Side-chain swaps in a nanobody against a carrier domain

The target was a carrier domain-containing protein from Actinomycetes.

Target sequence, possibly a single domain of the protein: MQTQTDVLAEIGELIREVLDGYDPDAVPITRETSFQQDLAFESIDIVVLGTRLTERYGPVVNFPAFLSTLTIQEIIALRVGDLVDYVSAALCRS

Starting nanobody, numbered sequentially along the chain: ELQLVESGGGLVQAGGSLTVSCAASGDTSGIMVMGWSRQAPGKERELVAEIHSNGGTKYADTVKGRFTISRDNAKNTLYLQMNSLKPEDTAMYYCAAFNFSLRPEDNVHWGQGTQVTVSG

Nothing here was measured in an experiment; the structures and the effects on binding were all computed predictions.

The first mutant carried G56S in the binder's CDR2, where Gly56 only grazed the target's Ser68. Here the swap kept predicted binding about steady, and the starting sequence remained the working design. Ser56 grazed the same residue, while the backbone of binder Ser101 lost a hydrogen bond to target Gln36. A small side chain seemed to be tolerated at this edge of the interface without adding much.

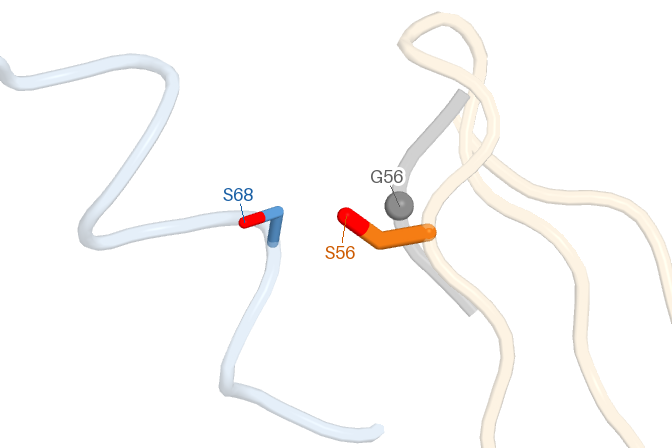
G56S is shown beside target Ser68, with the old side chain in gray, the new one in orange and the target's residues in blue. Each close-up shows one of several predicted models, with close polar atoms joined by dashes; the description keeps to bonds found in a majority of the models.

F100H changed a CDR3 phenylalanine that lay against the target's Gln36, Phe41, Glu42, Ile46 and Ile75. This variant was predicted to engage the target less strongly than the working design did, and it was set aside. No reliable bound arrangement emerged. Histidine is smaller and more polar than phenylalanine, so it probably suited this largely hydrophobic patch less well.

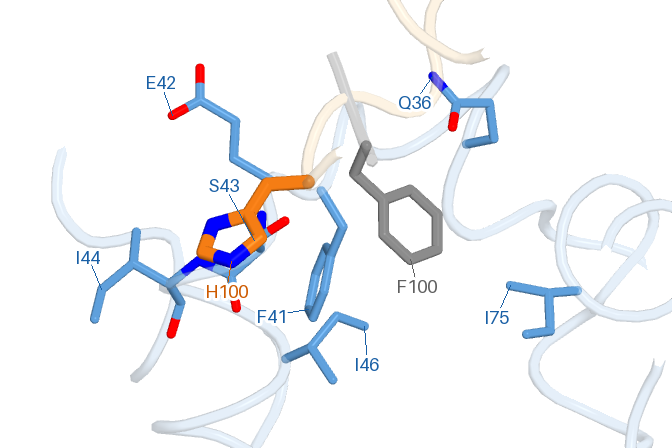
F100H is laid onto the earlier design's pose, near target Gln36, Phe41, Glu42, Ile46 and Ile75.

The binder was next altered by V33I+F100D. Val33 in CDR1 rested on target Ile72, and Phe100 occupied the patch around target Phe41, Ile46 and Ile75. The predicted grip was loosened, and neither swap was kept. The mutant could not be placed with confidence. Aspartate would bring a negative charge among nonpolar groups and close to target Glu42, a plausible penalty, although its effect could not be separated from that of V33I.

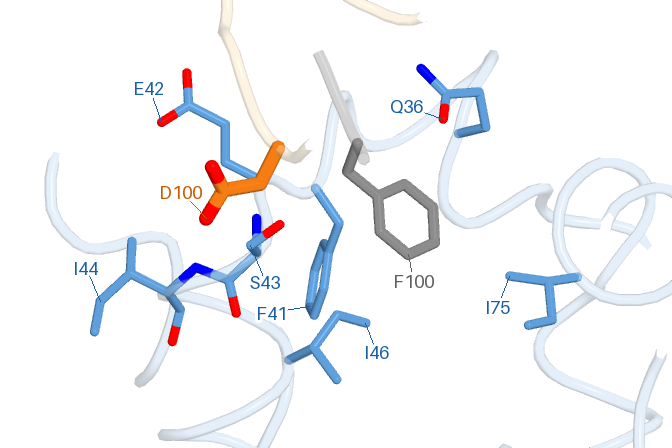
F100D is superimposed on the earlier design's pose, among target Gln36, Phe41, Glu42, Ile46 and Ile75.

E50L+N54W replaced two polar CDR2 residues. Glu50 lay against target Thr71 and Ile72 and hydrogen-bonded to the Ile72 backbone, while Asn54 bonded to the backbone of target Pro64. As I read the prediction, the pair was a loss for binding, and it was dropped. The model was too uncertain to show new contacts. A leucine side chain cannot accept a hydrogen bond, and tryptophan needs far more room than asparagine, so either swap could have been responsible.

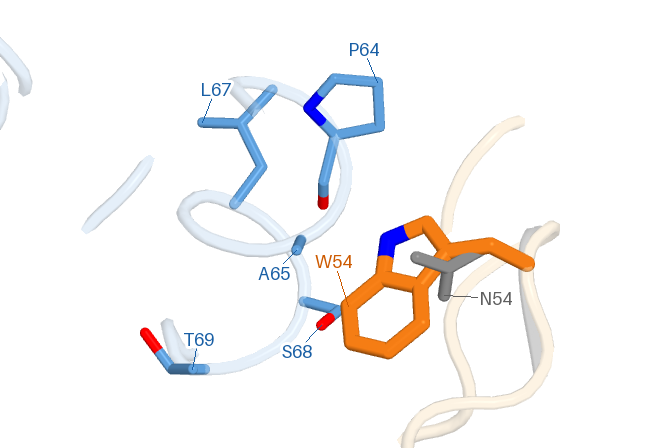
N54W is laid onto the earlier design's pose beside target Pro64, Ala65, Leu67, Ser68 and Thr69.

G30L+H52L put leucines into CDR1 and CDR2. The backbone of Gly30 had hydrogen-bonded to target Ser43, and His52 had leaned on target Ser68. Here the swaps lowered predicted binding and were not retained. With no dependable complex to inspect, the cause stayed open. Leucine might have restricted a loop shape that glycine allowed, or been a poor substitute for a flat, polar ring beside the serine.

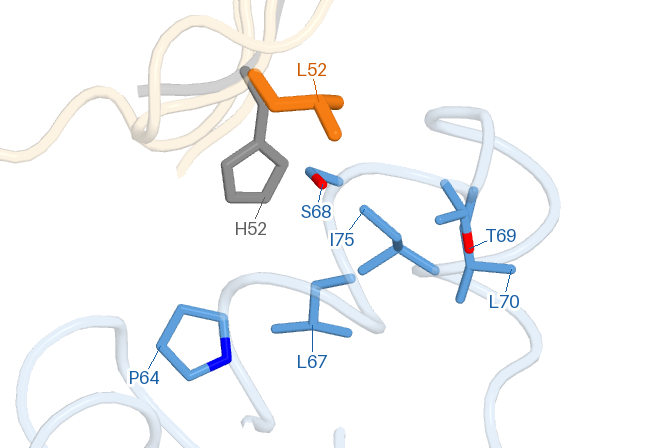
H52L is overlaid on the earlier design's pose, with target residues including Leu67, Ser68, Thr69 and Leu70.

L102I changed a CDR3 leucine that rested against target Ala40. The variant was computed to engage the target less strongly than the working design did, so leucine stayed. Its position on the target was uncertain. Isoleucine is similarly hydrophobic but branches closer to the backbone, which may have disturbed the fit of the loop.

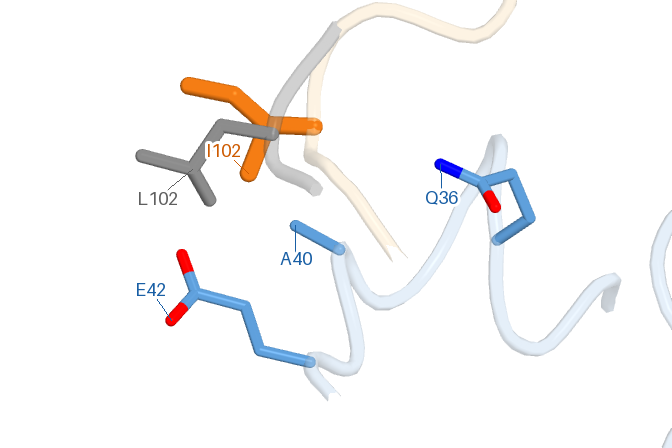
L102I is shown with target Gln36, Ala40 and Glu42.

The binder was then altered by E50Y, at the CDR2 glutamate that met target Thr71 and bonded to the backbone of target Ile72. Its modelled grip was thereby loosened, and the swap was discarded. No trustworthy bound structure was obtained. The bulky ring probably could not reproduce the way the carboxylate approached the target's backbone.

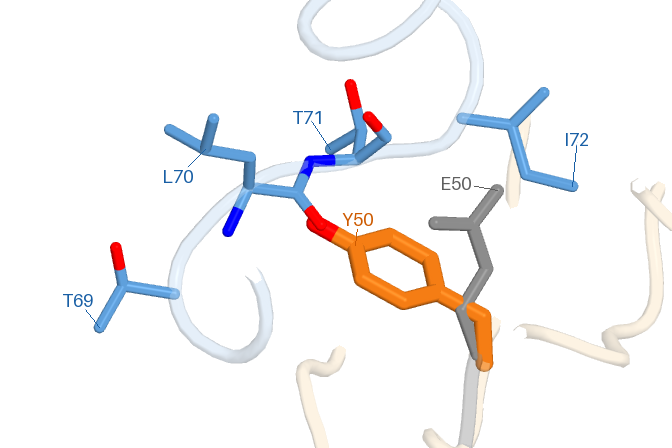
E50Y is laid onto the earlier design's pose next to target Thr69, Leu70, Thr71 and Ile72.

G56S+L102R combined a swap at CDR2 Gly56, which skimmed target Ser68, with one at CDR3 Leu102, which sat against target Ala40. The way I saw it, this was a predicted gain for binding, and the mutant became the working design. Ser56 still only skimmed Ser68, but Arg102 hydrogen-bonded to the Ala40 backbone, lay along target Glu42, and formed salt bridges with both Glu42 and target Asp45.

Elsewhere, binder His52 gained a hydrogen bond to the Ser68 backbone, binder Pro104 and Val108 settled against target Gln37 and Ile76 respectively, and binder Ser101 lost its backbone bond to target Gln36. Because G56S alone had changed little, arginine was the likelier source of the gain. Its long, positively charged side chain could pair with an acidic patch that neither leucine nor isoleucine could use.

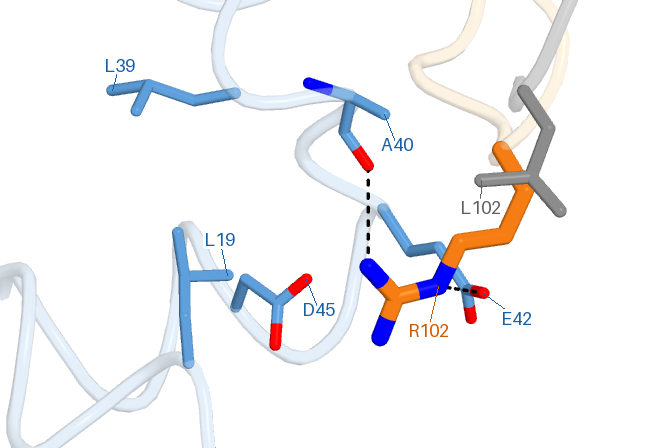
L102R is shown with target Leu19, Leu39, Ala40, Glu42 and Asp45.

F98W enlarged a CDR3 ring that nestled against the target's helical Ile72, Ile75 and Ile76. Here the swap lowered predicted binding sharply, and Phe98 was retained. The mutant had no well-defined placement. Tryptophan is also aromatic and largely hydrophobic, so the likely problem was fitting its larger ring against these isoleucines.

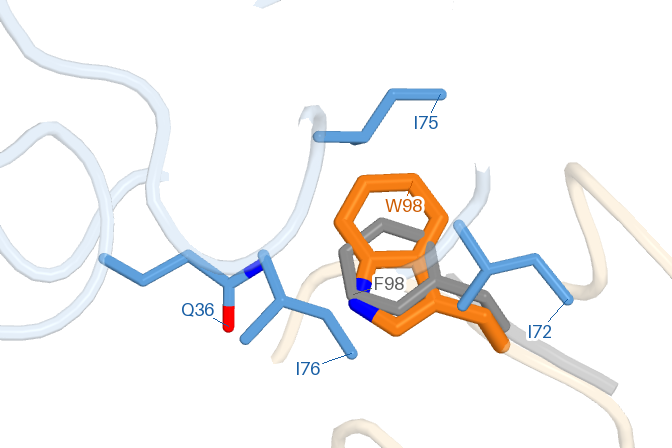
F98W is shown with target Gln36, Ile72, Ile75 and Ile76.

H52N+S101G changed CDR2 and CDR3 together. His52 leaned on target Ser68 and hydrogen-bonded to the backbones of Ser68 and Leu70, whereas Ser101 only brushed target Ala40, Phe41 and Glu42. This variant was predicted to engage the target far less strongly than the working design did, and it went no further. Its contacts could not be reliably assigned. Asparagine may have fallen short of the backbone groups that histidine reached, and glycine may have made CDR3 too flexible, but neither was tested alone.

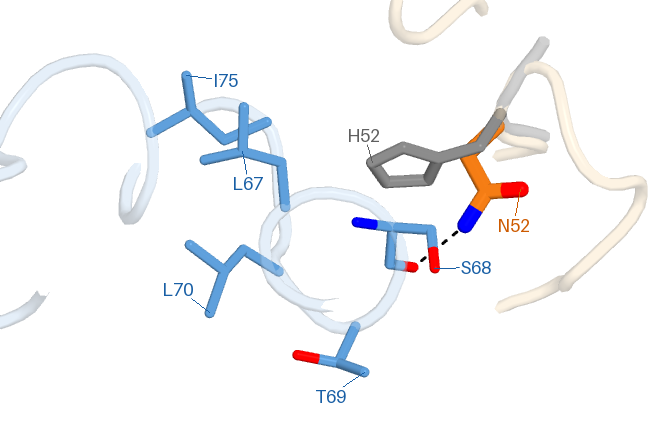
H52N is shown with target Leu67, Ser68, Thr69, Leu70 and Ile75.

The binder was altered by N107S in CDR3, where Asn107 both pressed against target Gln36 and hydrogen-bonded to it. Its predicted grip was thereby tightened, and the swap joined G56S+L102R in the working design. Ser107 kept a hydrogen bond to Gln36 without the close packing, and binder His52 lost its bond to the backbone of target Ser68. The contacts alone did not explain the gain, though the shorter side chain may have made its bond with less crowding.

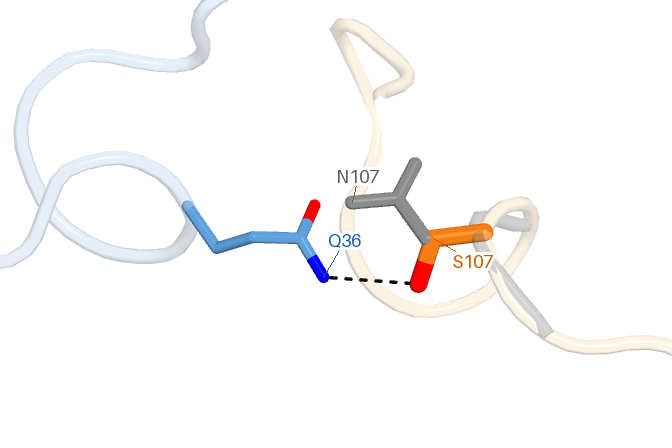
N107S is shown beside target Gln36.

N54D placed a negative charge in CDR2, where Asn54 now hydrogen-bonded to target Ser68. To my eye, the predicted result was close to a non-event for binding, and the working design kept asparagine. Asp54 also bonded to Ser68, and binder His52 regained its bond to that residue's backbone. Asparagine and aspartate have similar shapes and can both accept hydrogen bonds, which probably made them interchangeable here.

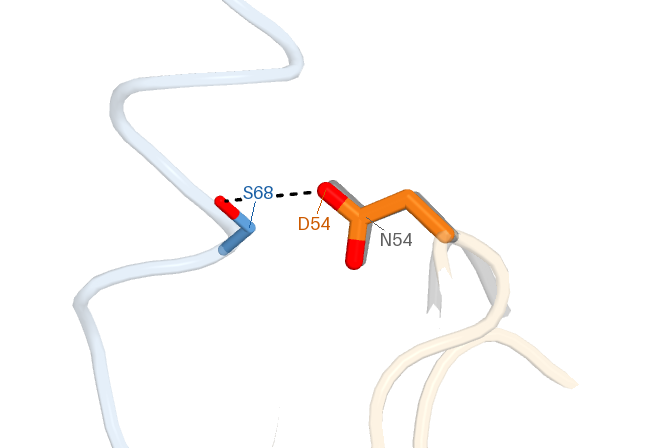
N54D is shown beside target Ser68.

E50I returned to the CDR2 glutamate, which still touched target Thr71 and Ile72 and bonded to the Ile72 backbone. Here the swap greatly lowered computed binding and was rejected. No convincing complex was found. Like the earlier mutants containing leucine or tyrosine at this position, this one lacked the carboxylate, suggesting that hydrophobic bulk could not replace a well-placed hydrogen-bond acceptor.

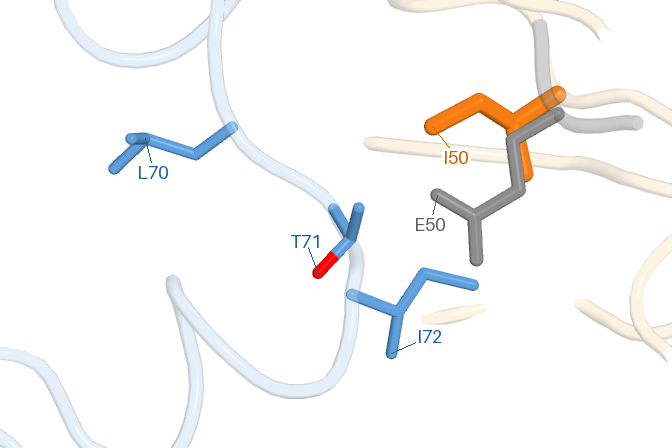
E50I is shown with target Leu70, Thr71 and Ile72.

M32I+S107A changed CDR1 Met32, which lightly touched target Ile46, Leu67 and Ile75, and CDR3 Ser107, which hydrogen-bonded to target Gln36. In the model, this variant engaged the target less strongly than the working design did, and the pair was not adopted. Ile32 just reached target Ser43, and Ala107 only grazed Gln36, although binder Ser101 gained a backbone-to-backbone hydrogen bond with target Phe41. Losing the bond that both asparagine and serine had made to Gln36 was a plausible cause, but M32I could also have contributed.

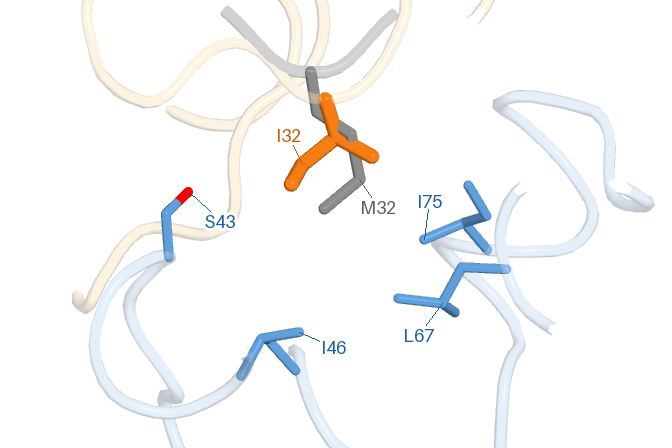
M32I is shown with target Ser43, Ile46, Leu67 and Ile75.

The binder was altered by M32I+N99R. Met32 in CDR1 had only glancing contact with target Ile46, Leu67 and Ile75, as did Asn99 in CDR3 with target Ser43. The predicted grip was tightened, and both swaps entered the working design. Ile32 merely brushed Ile75 and Arg99 merely brushed Ser43, so direct contacts did not account for the gain. Extra positive charge near an acidic surface, or better support for the loops, might have helped, but neither swap could be credited alone.

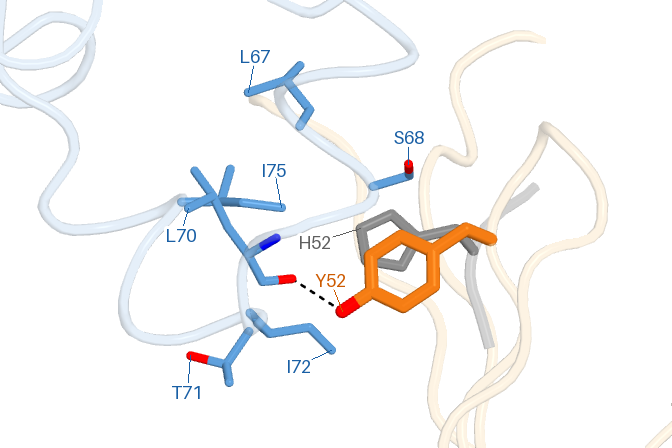
H52Y is shown with target Leu67, Ser68, Leu70, Thr71, Ile72 and Ile75.

That histidine swap, H52Y, had been tested just before M32I+N99R, on the working design carrying G56S+L102R+N107S. There, CDR2 His52 rested on target Ser68 and hydrogen-bonded to the backbone of target Leu70. The way I saw it, H52Y was a large predicted loss for binding, and it was not carried forward. Its bound geometry remained unresolved. Together with the mutants containing leucine or asparagine here, it suggested that the site preferred histidine's combination of a compact ring and hydrogen-bonding nitrogens.

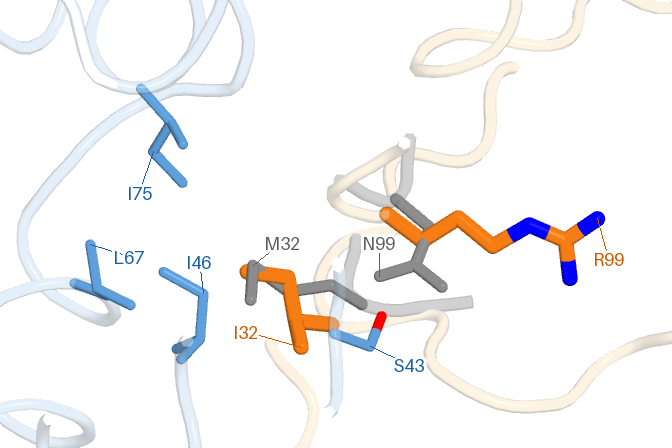
M32I+N99R is shown with target Ser43, Ile46, Leu67 and Ile75.

The best design overall carried M32I+G56S+N99R+L102R+N107S. It ranked far above the start in predicted binding, and its interface was modelled with moderate confidence.

Final nanobody: ELQLVESGGGLVQAGGSLTVSCAASGDTSGIIVMGWSRQAPGKERELVAEIHSNGSTKYADTVKGRFTISRDNAKNTLYLQMNSLKPEDTAMYYCAAFRFSRRPEDSVHWGQGTQVTVSG

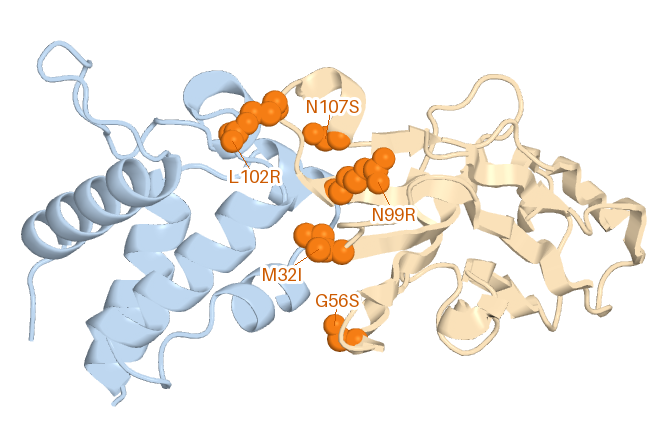
The whole final complex is shown with the target in pale blue, the binder in pale orange and the side chains that differ from the start as orange spheres.

The predictions favored a binder that covered the target's hydrophobic surface with closely fitting side chains: Phe98 against target Ile72, Ile75 and Ile76, and Phe100 against target Ile46, Leu67 and Ile75. Binder Val33 and Val108 extended this cover to Ile72 and Ile76, with Pro104 against target Gln37.

Around that core, they favored specific polar partners. Binder Glu50, His52 and Lys58 hydrogen-bonded to the target's backbone from Ser68 to Ile72. Position 102 suited a long, positive side chain reaching target Glu42 and Asp45, and position 107 a small hydrogen-bonding one facing target Gln36. Positions 54 and 56 tolerated conservative swaps, while Ile32 and Arg99 were supported only as a pair. The predictions argued against enlarging Phe98, making position 100 polar, putting isoleucine at 102, or replacing Glu50 or His52, and more tentatively against giving up the hydrogen bond at 107.